Client: My minibinder covers a largely helical surface of a winged helix DNA-binding protein from uncultured Novosphingobium sp.

Target: MIADERARELLRAAFDLFSDEPLIDPVETASSPSRPRDRIDFAEKLYNLRSARAETFGHDLFGEPAWDILLDLFIQKGRGRRVSVTSACIASNVPATTALRWISILGDRGLIEKRNDPEDKRRTFLEISERGLREMTHFLTNLSSSRESDNGRP

Starting binder: SAYARNRARYAIRFALENPIEDGQLDDILEVHEELIEAFPPGSREHRALERLYRVFEAEKEREAAQ

The two are predicted to dock like this:
Amino acid sequence: MIADERARELLRAAFDLFSDEPLIDPVETASSPSRPRDRIDFAEKLYNLRSARAETFGHDLFGEPAWDILLDLFIQKGRGRRVSVTSACIASNVPATTALRWISILGDRGLIEKRNDPEDKRRTFLEISERGLREMTHFLTNLSSSRESDNGRP
Amino acid sequence: SAYARNRARYAIRFALENPIEDGQLDDILEVHEELIEAFPPGSREHRALERLYRVFEAEKEREAAQ
């Protein structure tokens, strides 16, 4: 953790700043996430709703860190961004030791892959695997289709 | 964007509540660069993230001098 007290004061003030706005974006027209950009946007909405739940009821009460990590890796891959292990731990919003355990489990399940930085052995990067990408794409697409099918009971 | 705001809060909380291990300062700087790009230049959010970026840069320099 950052130990300098002046630095910690700046961190706390910034946290309060980023907490002053709505935790989800305004509702947009519902659409099928058949396009890659629409699937990324949908994944972001899912992530934001989970964040809003955590801020409303406490992150200790409801938590699926593996899901949050997987969502973030999917979003970031769609944006062409690499994700360090540190970044994934941040995205999970649980203690780093807990996040590292779920990262290991996701890797063991073949949903994510680890890549070392050959120039800095202390840095490890994560990427959603080809299988993870297919499963997430399928899930997001079917979830939208299922909700359209459930429109009205008739 | 709410996604960027949530990531910013989580990145700040991480720095406040977790030990910073070898190599993590480079990762944290990279996260903050991405977050800075997500907010309009001149916004309160952009300026706050720039200040935090300098905090992490200074911390990295202190570690390198040890």

Consultant: The binder's first helix lies across target F15, F18 and I90, its second faces T86 and R123, and its third meets the N-terminal region. All structures and binding verdicts here are computed, not measured.

Client: Is L16F/E59R predicted to bind better, worse or the same?

Consultant: Worse. In helix 1, phenylalanine loses leucine's contact with target R12 and its backbone hydrogen bond to R8. In helix 3, arginine only grazes target I2, where glutamate packed. Either substitution could be responsible.

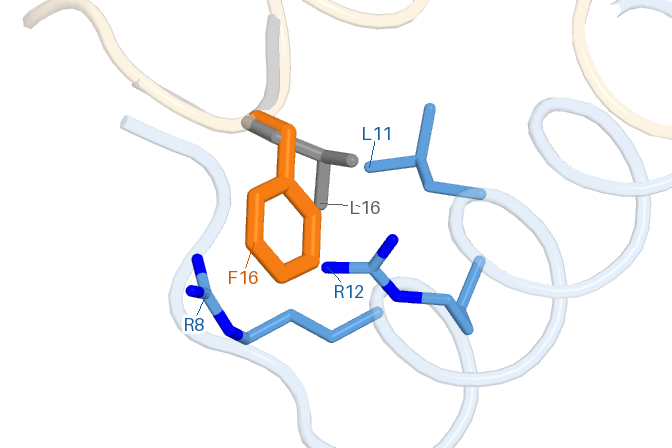
L16F beside target R8, L11 and R12, with the old side chain gray, the new one orange and target residues blue. The close-ups each come from a single predicted structure, whose polar contacts are dashed; the text counts only contacts that most of the models share.

Client: Is R9Y/P19W a predicted upgrade?

Consultant: No, a large downgrade, with no reliable placement of the binder. Binder R9 lay against target F15, F18 and S19 and formed a salt bridge with E55, which tyrosine cannot do. Loop residue P19 hardly met the target, but replacing it could disturb the fold.

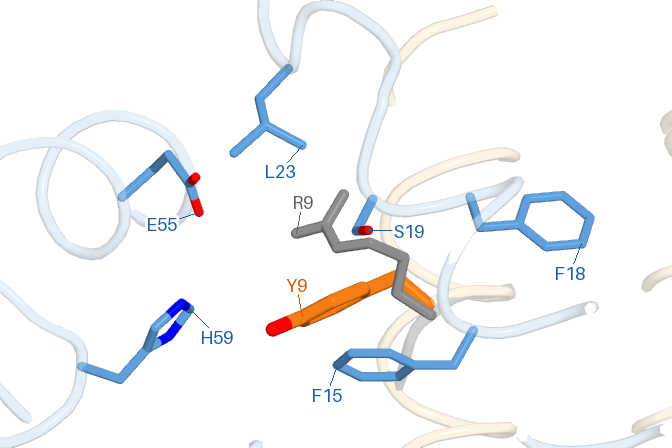
R9Y near target F15, F18, S19 and E55.

Client: In the model, does A11F/E59Q tighten or loosen the complex?

Consultant: It loosens it. Like alanine, the much larger phenylalanine contacts just target I90, while glutamine 59 slips away from target I2. Both losing substitutions at 59 weaken that contact, though neither comes alone.

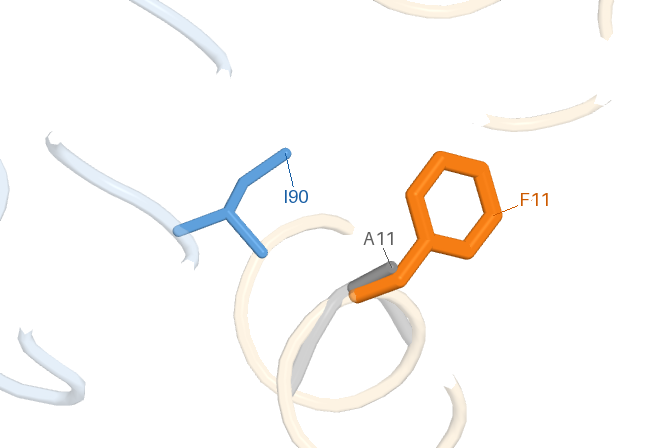
A11F beside target I90.

Client: Is R9L/D26Q likely to harm binding?

Consultant: No, it is predicted to be neutral. Leucine gives up the salt bridge to target E55 but still covers F15, F18 and S19, suggesting that packing matters more than charge here. In helix 2, glutamine removes a negative charge near target D120 and stays against R123.

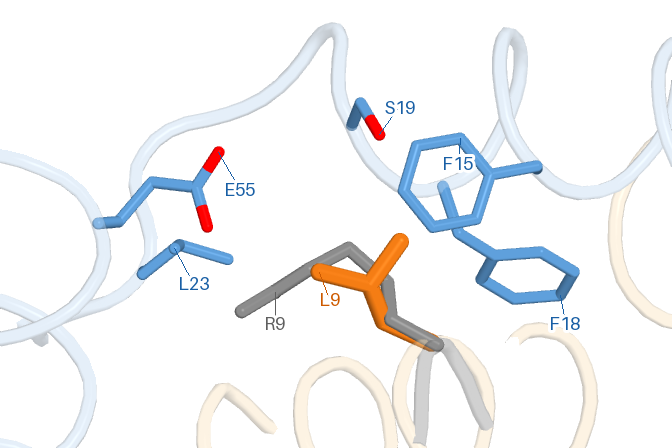
R9L with target F15, F18, S19 and E55.

Client: Is R9N/E45D a stronger binder in the model?

Consultant: No, weaker. Asparagine hydrogen-bonds to target S19 and still touches F15 and F18, but loses E55. A short polar group may cover those rings less well than leucine or arginine's long stem. However, binder residue 45 also shortens, though it stays against target F18.

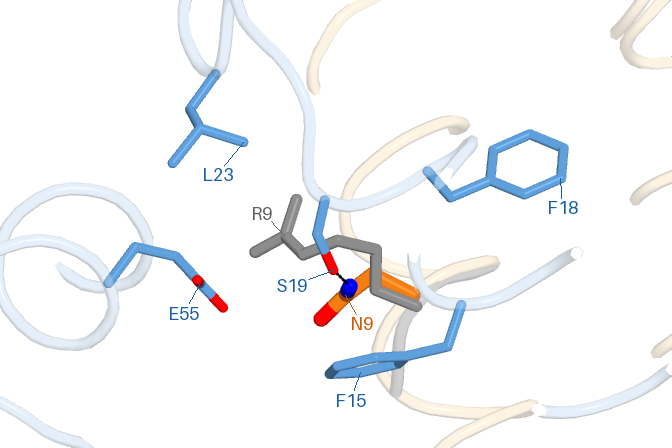
N9 of R9N among target F15, F18, S19 and E55.

Client: With D26Q/L49Q, would predicted binding get stronger?

Consultant: No, it would stay about the same. Relieving the repulsion with target D120 again brings no evident gain. Glutamine 49, in helix 3, keeps leucine's contact with target F18.

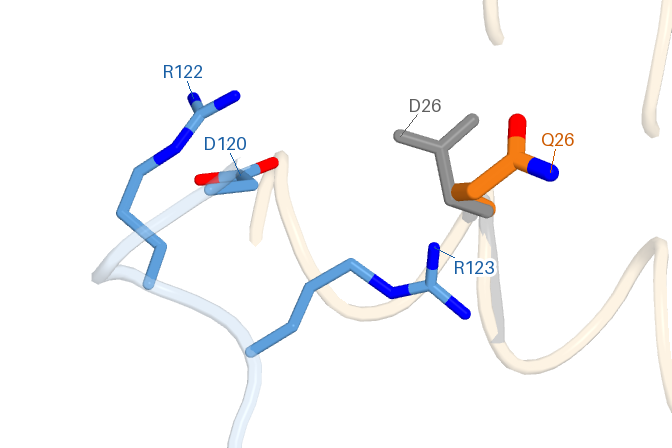
D26Q near target D120, R122 and R123.

Client: How does R5F/R9F compare in the predictions?

Consultant: Far worse. Binder residue 5 loses its hydrogen bonds to the backbone of target L17 and F18, and its contact with E21. Residue 9 loses target E55. Since leucine is tolerated at 9, ring bulk may be the trouble, although the pair isn't separated.

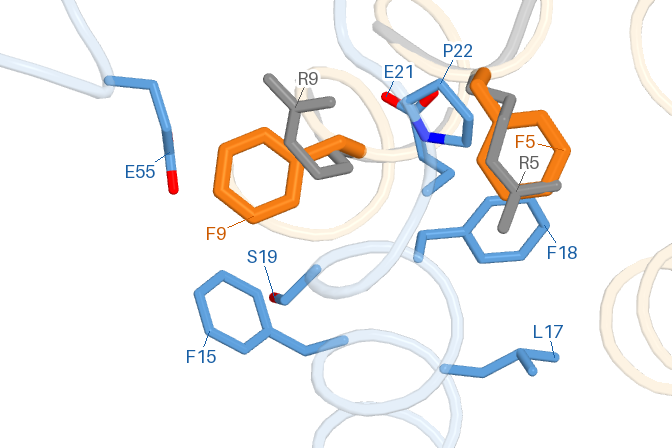
R5F and R9F around target F15, L17, F18, E21 and E55.

Client: Would you expect R5M/R44N to be an upgrade?

Consultant: No, the model shows a sideways move. Methionine also drops those backbone hydrogen bonds and keeps target F18, so the bonds appear dispensable. Asparagine 44 rests on target L17, as arginine did.

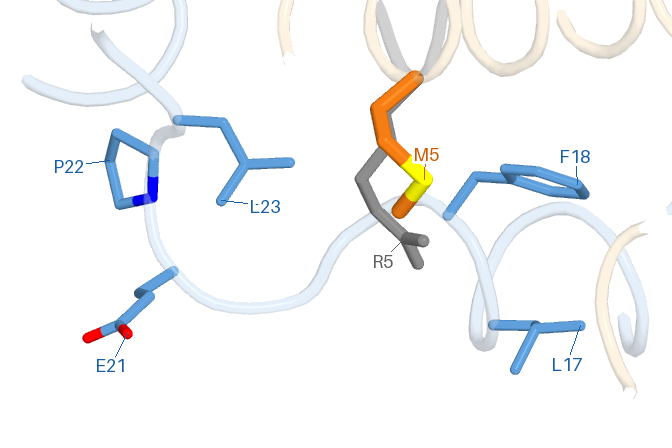
R5M near target L17, F18 and E21.

Client: Does R13N/E30D tighten the modelled complex?

Consultant: No, it is essentially unchanged. Asparagine loses the salt bridge to target E55 and the hydrogen bond to N93, and only brushes F15. Aspartate 30 lets go of target R82 but stays paired with R123. These lost links may count for little because water competes for such polar groups.

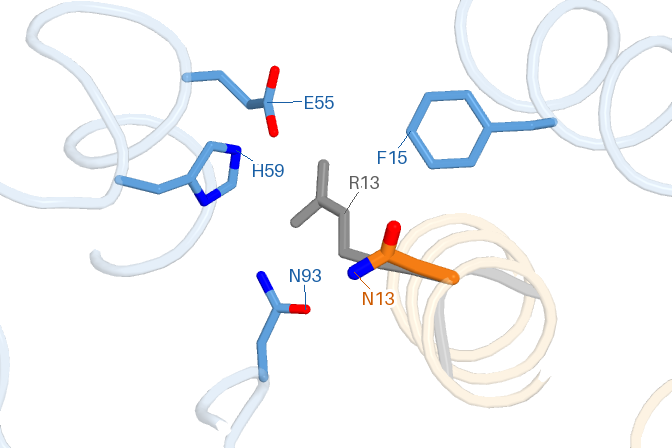
R13N with target F15, E55 and N93.

Client: Is I12V/D22I likely to be harmful?

Consultant: No, it is predicted to help, and it becomes the current lead. Valine keeps target L11, A14 and F15 but releases F18. Isoleucine 22, in helix 2, hardly reaches target R122, where aspartate packed. These contacts don't explain the gain, and neither substitution can take the credit alone.

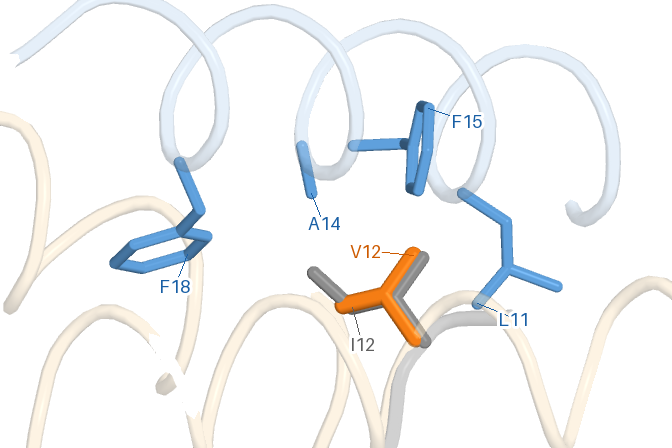
I12V among target L11, A14, F15 and F18.

Client: Is N6L/L16S predicted to bind more strongly than the current lead?

Consultant: No, far more weakly, and the binder has no dependable pose. Binder N6 hydrogen-bonded to target N48 and the L23 backbone, which leucine's side chain cannot do. Serine offers little to replace binder L16's packing against target L11 and R12. Either loss could matter.

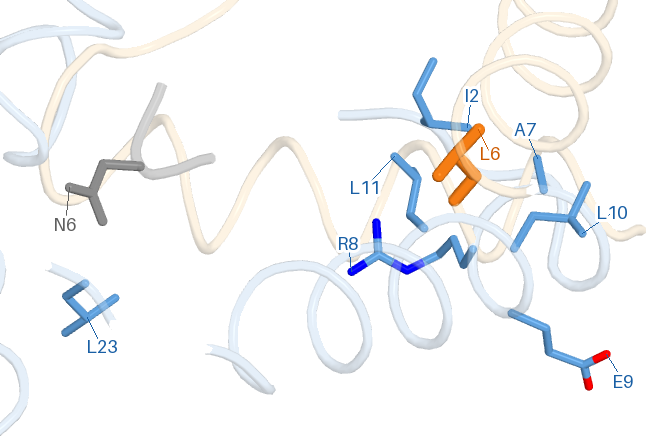
N6L, with the variant laid onto the earlier design's pose, shown with target residues including L11 and L23.

Client: Would R51E/A64S strengthen binding in the model?

Consultant: No, it would weaken it. Both sit in helix 3, where residue 51 only skims target L10 before and after, and residue 64 makes no lasting contact. The interface offers no explanation.

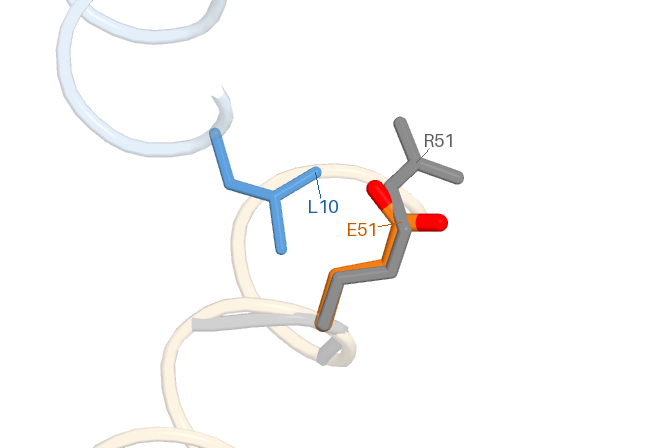
R51E near target L10.

Client: Is A2G/Q24M predicted to be better, worse or the same?

Consultant: Better, so the current lead now carries both alongside I12V/D22I. Methionine settles against target T86, which glutamine only grazed. Glycine gives up alanine's contacts with target I24 and D25, and binder N6 loses its bond to the target L23 backbone. The added nonpolar packing is a plausible but unisolated cause.

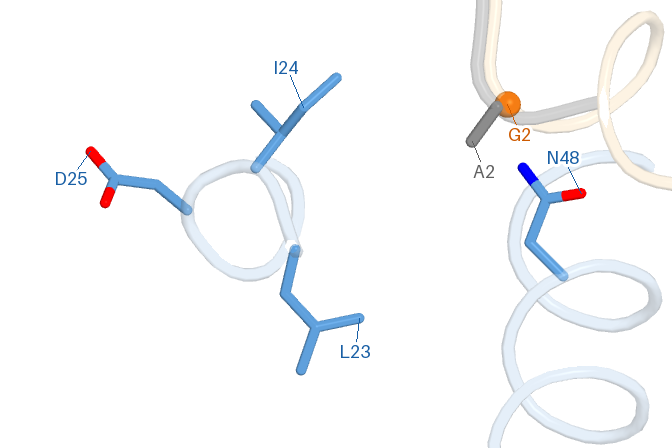
A2G near target L23, I24, D25 and N48.

Client: Is A15D/E45K an upgrade in the model?

Consultant: No, a downgrade. Lysine turns a repulsion with target E21 into a salt bridge, but aspartate puts a charge against target L11, where alanine sat. That polar mismatch may outweigh the bridge. Binder M24 also loses target T86.

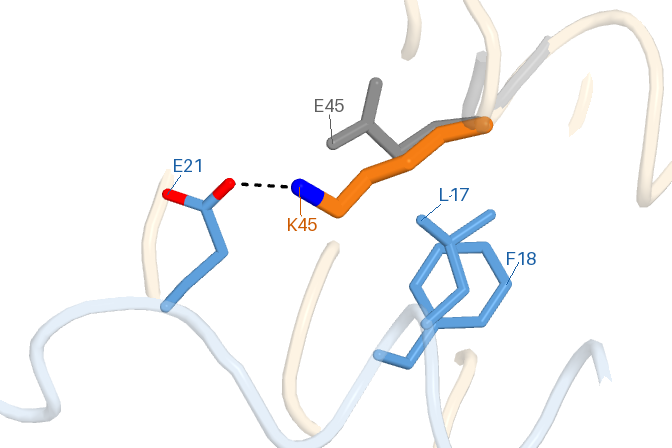
E45K beside target L17, F18 and E21.

Client: Does F14Y/L16K tighten or loosen the predicted complex?

Consultant: It loosens it greatly. Tyrosine keeps target T86 and I90 but loses A96. Lysine loses target R12 and the backbone bond to R8, and brings positive charge toward that arginine-rich stretch. Every design replacing binder L16 has fared worse, suggesting that leucine fits well, though each carries another substitution.

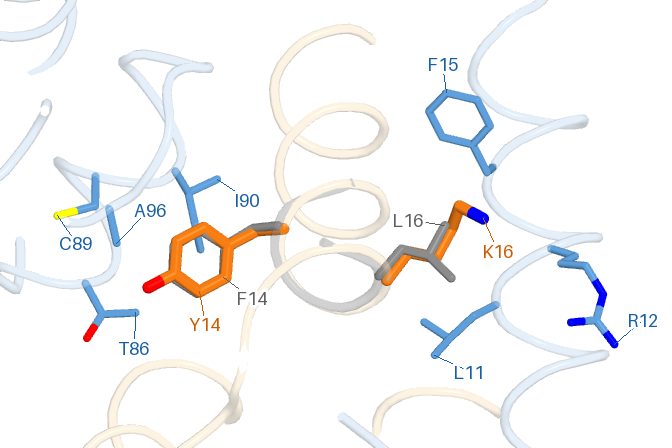
F14Y and L16K with target L11, R12, F15, T86, I90 and A96.

Client: Is Y3F/E45M likely to be harmful?

Consultant: Yes, the predicted harm is large. Phenylalanine preserves the packing on target E44, Y47 and I75 but lacks the hydroxyl that bonded to D72. Methionine keeps target L17 and F18 and removes the repulsion with E21. The missing hydroxyl is a natural suspect, but all three designs replacing binder E45 also fare worse.

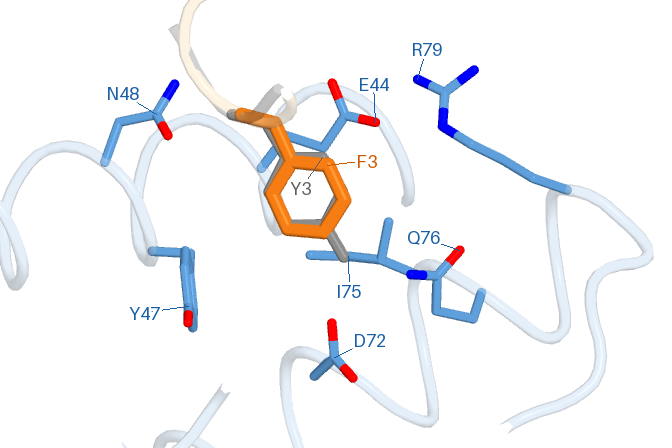
Y3F with target E44, Y47, D72 and I75.

Client: Which design is best overall, and what does this target want?

Consultant: The best carries A2G/I12V/D22I/Q24M and is predicted to bind far better than the start.

Final binder: SGYARNRARYAVRFALENPIEIGMLDDILEVHEELIEAFPPGSREHRALERLYRVFEAEKEREAAQ

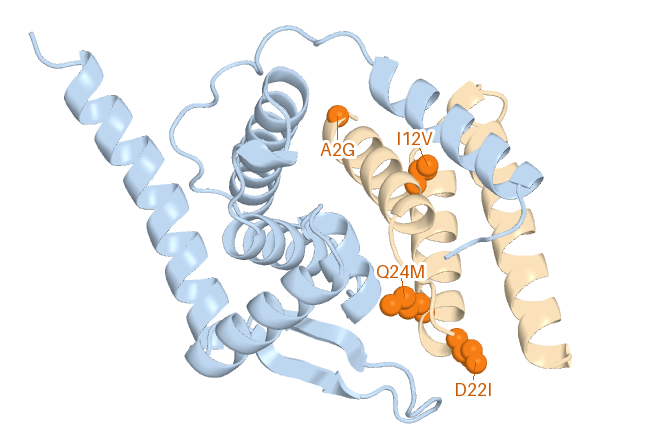
The final complex, with the target pale blue, the binder pale orange and side chains that differ from the start as orange spheres.

Consultant: The predictions favor an interface carried by the binder's first helix, although substitutions always came in pairs, so each preference is an inference. They favor tyrosine at 3 to reach target D72, asparagine at 6 for N48, and arginine or leucine at 9 across F15 and F18. Small residues at 11 and 15, valine at 12, phenylalanine at 14 and leucine at 16 suit the nonpolar patches around target L11 and I90. Beyond that helix, they favor methionine at 24 against target T86 and keeping the glutamates at 45 and 59.

They disfavor aromatic rings at binder positions 9, 11 and 16, and charged or small polar side chains facing target L11. Salt bridges look less decisive than fit, since several vanish at no net predicted cost and a design that adds one to target E21 still fares worse.